Mutating a nanobody against a bacterial CHRD domain-containing protein

The target, a bacterial CHRD domain-containing protein or one domain of it: MTVSLGQQNGSGESGSATLTKVGDRTKVVINLQSSSATAISQPAHIHKGSCAKLDPTPQYALTNVRVGKSTTTVNVKLDDLRKGSYAINVHKSMADLKTYVACGDIGSAKPSPSGGSGGYKY

The starting binder, a nanobody: QVQLQESGGGLVQAGGSLRLSCAASGSLSRDNIFGWYRQAPGKQRELVAAIYGNGMPLYANSVKGRFTISRDNAANTVYLQMNSLKPEDTAVYYCNVVLFEGSEPIDPYWGQGTQVTVSS

Co-folded model of the target and the binder:
């Protein structure tokens, strides 16, 4: 499945993430385009919530985005991500974790709170 | 207001170890990020490591495998275990904490810094 990553905070960074089922895990490939070429490492995570109301504490770590790309296999089922309330979020830099630059909601535009597992974590 | 108090800096021989501590006084938000930064003379301040409330860490590539960040949530204290120290680790080390109002970050609070000097 493909998740659109919209710019945040006027960053000029946008793109997509491709989520692929790998057994009981999920492969996440981020591709970002930027108006400026940068070699900096940009932390990326899966967070609970939506891009509009994101839980600031991440649930799953992704490899940092470098030269617009990140590839990670995370220990969570794709169906659980799709049915829950989760978002892919990219932070501005290692030095500025509080500023977000790109974000996209996983699954449908209106994820169900019942998310396969019947609960949620903090 | 949150106040941060760093300790554990000092002079150490190359290959040695130090453990930095940073205790927060005051009320921390449920979501928060502790960070250790360092600044050597004539250089920009850089992130060394950060840790979220759930224990998820981030490390600069220059310190991976040598430094370990940890936190004690009951004591509102963050630690940096620095092993295999090199002269290039010489810097003033600063602790900070980023707090949140719900999902909105607040400007971070900073400690005053502690000097780490690694002699060859």
């Amino acid at each position: 499945m493909t998740v659109s990553l919209g710019q945040q905070n006027g960053s000029g960074e946008s793109g997509s993430a491709t989520l692929t089922k790998v057994g009981d895990r999920t492969k996440v490939v981020i591709n970002l385009q930027s108006s400026s070429a940068t070699a900096i490492s940009q932390p990326a995570h899966i967070h609970k919530g939506s891009c509009a109301k994101l839980d600031p504490t991440p649930q799953y770590a992704l490899t940092n985005v470098r030269v617009g790309k990140s590839t990670t296999t995370v220990n969570v089922k794709l169906d659980d991500l799709r049915k829950g309330s989760y978002a892919i979020n990219v932070h501005k830099s290692m030095a500025d974790l509080k500023t977000y630059v790109a974000c996209g909601d996983i699954g449908s535009a209106k994820p169900s709170p019942s998310g396969g597992s019947g609960g949620y974590k903090y | 207001q949150v106040q941060l108090q760093e300790s554990g800096g000092g002079l150490v021989q190359a290959g040695g170890s130090l453990r930095l501590s940073c205790a927060a006084s005051g009320s921390l938000s449920r979501d928060n990020i502790f960070g250790w930064y360092r600044q050597a003379p004539g250089k920009q301040r850089e992130l060394v490591a950060a840790i979220y409330g759930n224990g998820m860490p981030l490390y600069a590539n220059s310190v991976k495998g040598r430094f370990t960040i940890s936190r004690d949530n009951a004591a509102n204290t963050v630690y940096l275990q620095m092993n295999s120290l090199k002269p290039e680790d010489t810097a003033v080390y600063y602790c900070n904490v980023v707090l949140f109002e719900g999902s909105e970050p607040i400007d971070p609070y900073w400690g005053q810094g502690t000097q780490v000097t690694v002699s060859s």

The target site combines strand residues, including H45, Y60 and A61, with loop residues, including P43, L54 through P58, M94, L97 and K98. Numbering runs sequentially along each chain rather than following an antibody scheme. All structures and outcomes here are computed, not measured, with each mutation's effect inferred from the predicted interface. Every design is made from, and compared with, the best so far, called the parent.

Q: Binder Y52, in CDR2, rests against target H45 and P58. What does Y52N do?

A: It is predicted to destabilize the complex greatly, and the binder cannot be placed reliably. Asparagine is probably too small and polar to replace a broad ring lying against histidine and proline.

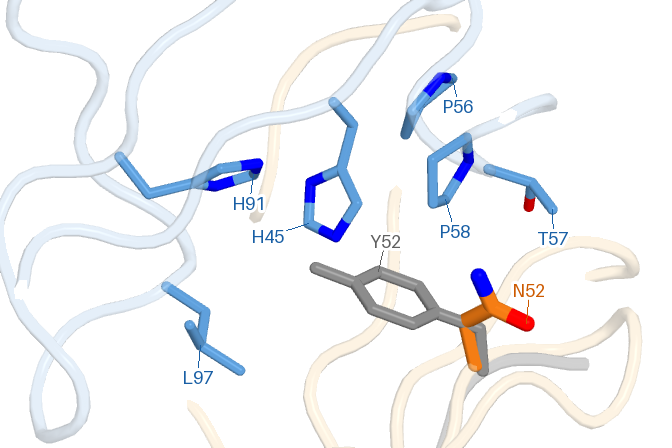
Y52N laid onto the parent's pose, with the old side chain gray, the new one orange, and target residues including H45 and P58 blue. Each close-up shows one of several predicted models, with close polar atoms joined by dashes; the text counts only contacts that most of the models share.

Q: Y52G removes that same side chain, while V98W and P108Y change CDR3 residues that only graze target K98. How does the trio fare?

A: This design comes out far behind in the prediction, with no dependable binding geometry. Losing the ring at binder position 52 is a plausible cause, although the two bulkier CDR3 residues may share the blame.

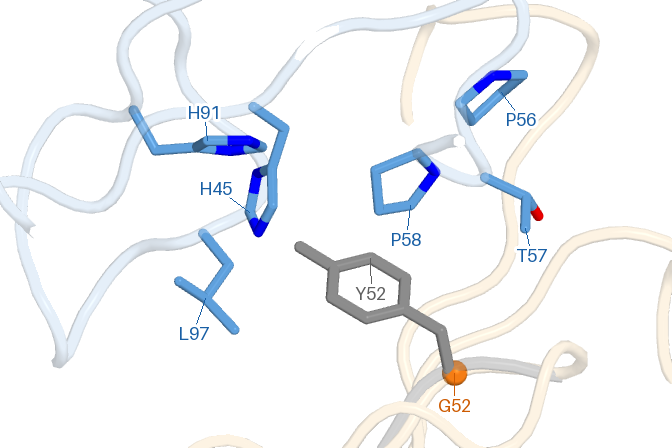
Y52G laid onto the parent's pose, near target H45 and P58.

Q: What if Y52R puts arginine where the tyrosine meets target H45 and P58?

A: A large destabilization is predicted, and the new contacts are uncertain. Arginine is long but also flexible and charged, so reach alone seems no substitute for an aromatic face.

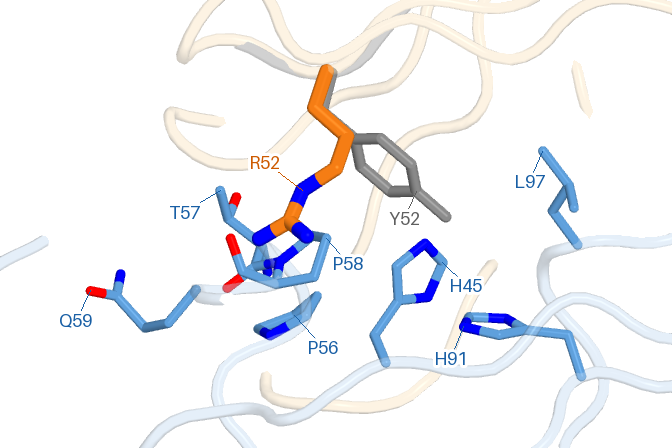
Y52R laid onto the parent's pose, near target H45, P58 and Q59.

Q: Binder D31, in CDR1, touches target P56, hydrogen-bonds to target T57 and lies near the like charge of target D55. What follows from D31E?

A: The design comes out behind in the prediction, and its placement is unsettled. Glutamate keeps the negative charge, while its extra methylene may spoil the geometry of the hydrogen bond.

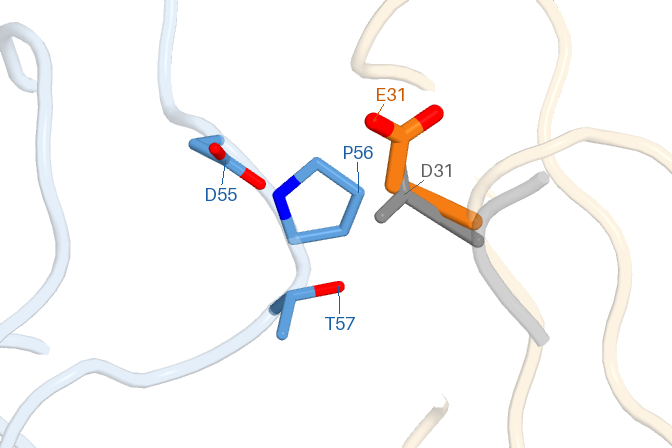
D31E beside target D55, P56 and T57.

Q: Binder I33, also in CDR1, just brushes target L97. What is the effect of I33S?

A: The mutation is predicted to destabilize the complex severely, leaving no trustworthy pose. So faint a contact does not explain this. Isoleucine may instead support the binder's own loops.

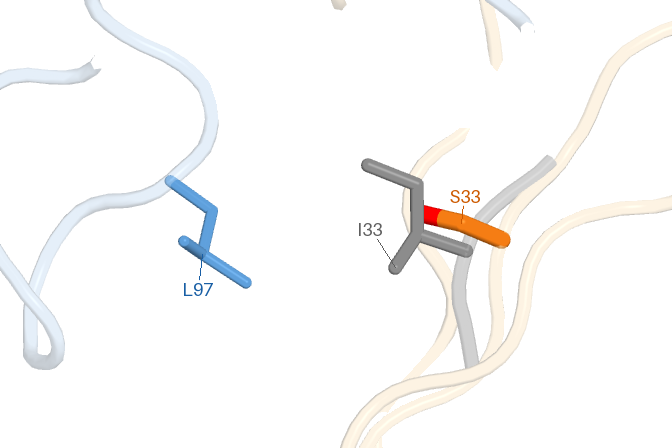
I33S beside target L97.

Q: Binder R30 in CDR1 has no consistent target contact, L58 in CDR2 nestles against target P43, M94 and L97, and P105 in CDR3 leans on target K98. How do R30I, L58I and P105D do together?

A: They come out far behind in the prediction. Without a reliable model of the new interface, this design alone cannot show which mutation is responsible.

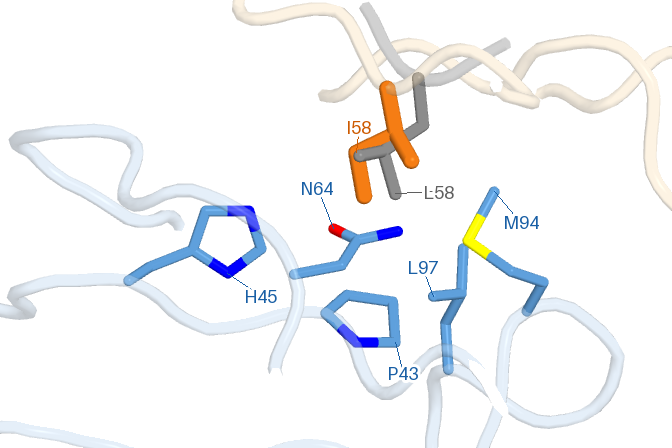
L58I among target P43, M94 and L97.

Q: L58I now joins Y59K in CDR2 and P108N in CDR3. Binder Y59 lightly touches target M94, as binder P108 does target K98. What happens?

A: The prediction is about level with the parent, which is retained. Binder I58 keeps the leucine's partners and adds target H45, while K59 and N108 of the binder stay marginal. Binder L47 and S103 also gain packing against target L97 and L54, respectively. Isoleucine appears tolerable in this company, probably because it matches leucine in size and hydrophobicity.

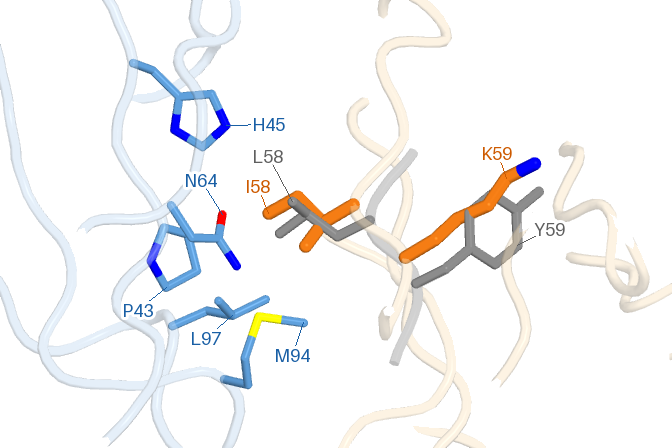
L58I and Y59K near target P43, H45, M94 and L97.

Q: Binder N54, in CDR2, touches target T57 and hydrogen-bonds to the backbone of target P58. What if N54Q is combined with Y52H, facing target H45 and P58, and L58N, facing target P43, M94 and L97?

A: The set is predicted to destabilize the complex greatly, and no clear pose emerges. A smaller ring, a displaced amide and a polar group on a hydrophobic patch could each contribute.

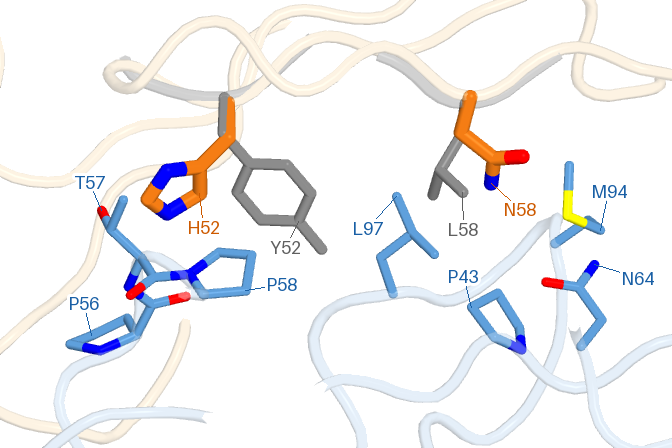
Y52H and L58N laid onto the parent's pose, near target P43, P58, M94 and L97.

Q: Binder M56, in CDR2, lies across target P58, Y60 and A61. How does M56E fare?

A: It comes out far behind in the prediction, with its contacts unresolved. This largely nonpolar surface suits methionine and probably offers little to repay the cost of stripping water from a carboxylate.

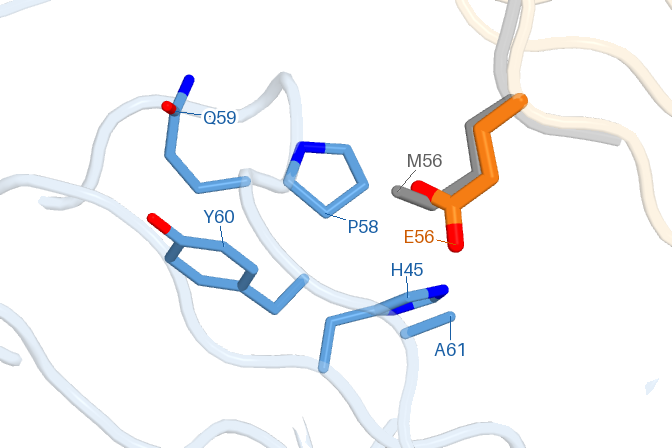
M56E laid onto the parent's pose, near target P58, Y60 and A61.

Q: In CDR3, binder F100 sits against target P56. What does F100M do?

A: It is predicted to destabilize the complex, and the binder's position becomes uncertain. Aromatic rings stack well on proline, a fit that flexible methionine may not reproduce despite being hydrophobic.

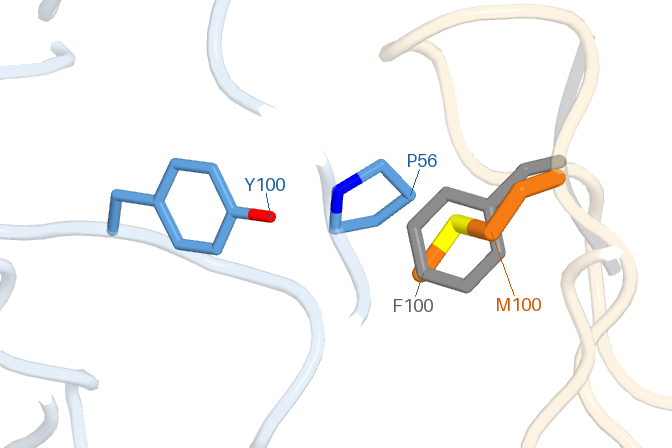
F100M near target P56 and Y100.

Q: Binder R30 has no regular partner on the target. What does R30I do alone?

A: The prediction is essentially unchanged, and the starting design remains the parent. The isoleucine finds no steady partner either. With R30I and L58I both tolerated in other designs, P105D becomes the likeliest culprit in their earlier trio, perhaps through lost packing or a looser CDR3. It is not tested alone, however.

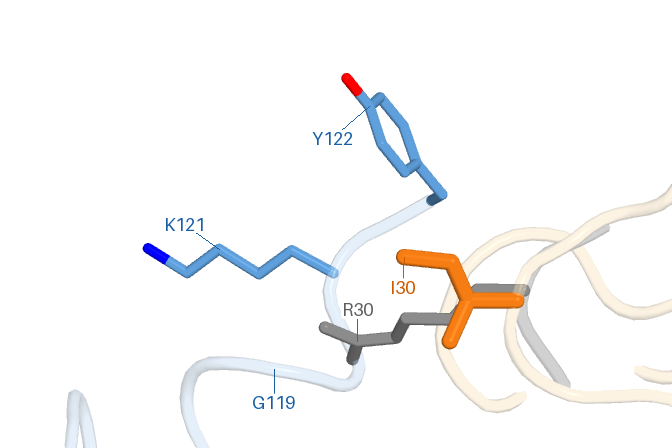
R30I with target G119, K121 and Y122.

Q: Binder V98, in CDR3, only just reaches target K98. What is the effect of V98L?

A: V98L is predicted to stabilize the complex, and this design becomes the parent. The leucine packs against both L97 and K98 of the target. Its extra carbon probably closes a gap that valine leaves open.

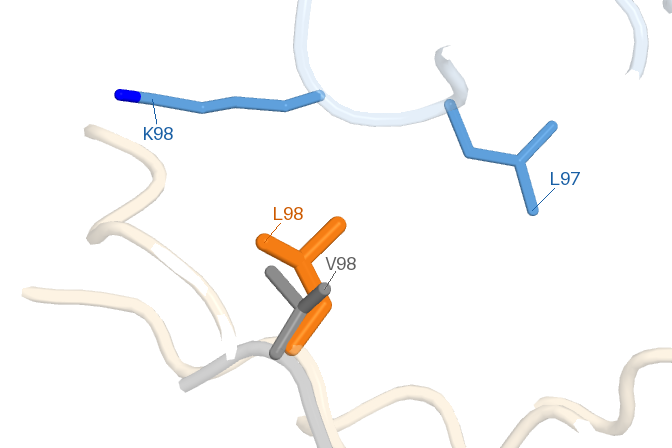
V98L beside target L97 and K98.

Q: In this parent, binder D31 contacts target P56 and T57 near D55, binder F100 meets target P56, and binder S103 in CDR3 rests on target L54. How do D31F, F100W and S103A fare?

A: Together they come out behind in the prediction. Binder F31 touches target P56 and T57, shedding the charge repulsion but also the hydrogen bond. Binder W100 still meets target P56, but binder A103 has no steady contact and binder L98 loses target L97. These losses may outweigh the relief of repulsion, though no single mutation can be blamed.

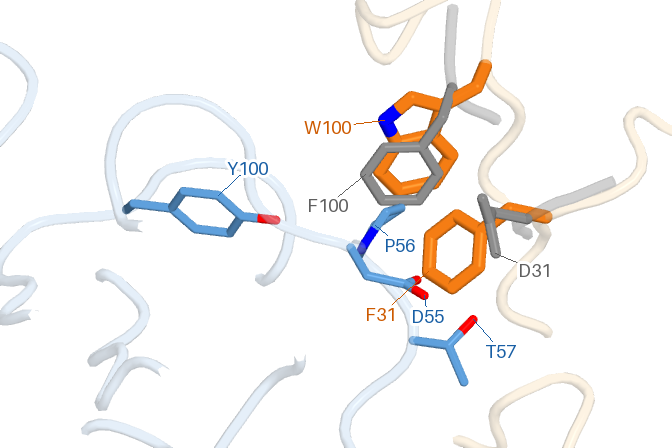
D31F and F100W near target D55, P56, T57 and Y100.

Q: Binder L58 covers target P43, M94 and L97. What follows from L58S?

A: The complex is predicted to be greatly destabilized. Serine merely skims target M94, and target L97 loses its packing with binder L98 while gaining some with binder L47. A small polar side chain apparently cannot fill a hydrophobic patch that leucine or isoleucine can.

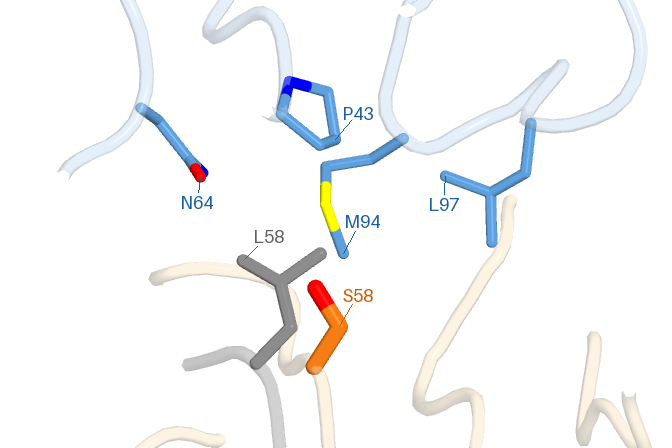
L58S near target P43, M94 and L97.

Q: Binder Y52 lies against target H45 and P58, its neighbor G53 has no consistent contact, and binder S103 touches target L54. What do Y52W, G53I and S103A do together?

A: They come out far ahead in the prediction, and all are kept. Binder W52 retains target H45 and P58, binder I53 gains packing on target T57, and binder A103 only brushes target L54, P56 and Y100. The broader ring and the added contact are plausible reasons, but none of these mutations is tested separately.

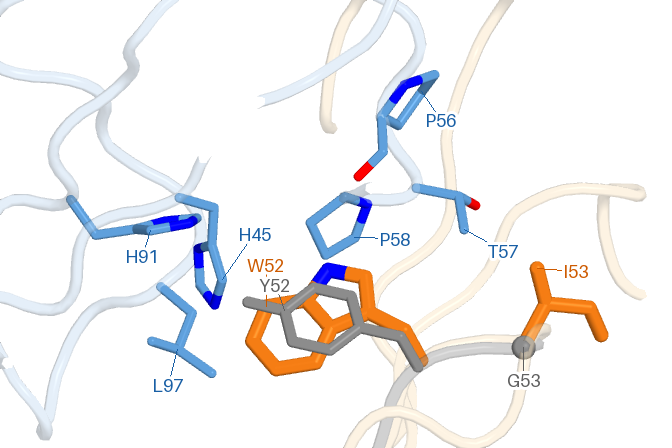
Y52W and G53I near target H45, T57 and P58.

The best design overall carries Y52W, G53I, V98L and S103A. It comes out far ahead of the start in the prediction, with a confidently modelled interface.

Its sequence: QVQLQESGGGLVQAGGSLRLSCAASGSLSRDNIFGWYRQAPGKQRELVAAIWINGMPLYANSVKGRFTISRDNAANTVYLQMNSLKPEDTAVYYCNVLLFEGAEPIDPYWGQGTQVTVSS

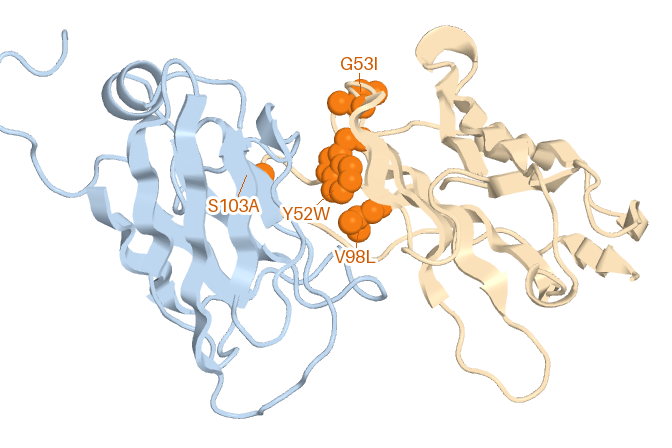
The whole final complex, with the target pale blue, the binder pale orange and the side chains that differ from the start as orange spheres.

The predictions favor a binder whose CDR2 covers the target's rings and nonpolar patches. That means a large aromatic at position 52 against target H45 and P58, methionine at 56 over target P58, Y60 and A61, and leucine or possibly isoleucine at 58 against target P43, M94 and L97. Tryptophan at 52 is favored in combination with isoleucine at 53 and alanine at 103.

In CDR3, they favor leucine at 98 to reach target L97 and K98, and phenylalanine at 100 against target P56. The best design also keeps its own I33, the hydrogen bonds from its D31 and N54, and two further contacts with target K98: packing by binder P105 and a salt bridge from binder D107.

The predictions argue against small or charged residues at binder position 52, glutamate at 31 or 56, serine at 33, small polar residues at 58, methionine at 100 and, less certainly, aspartate at 105.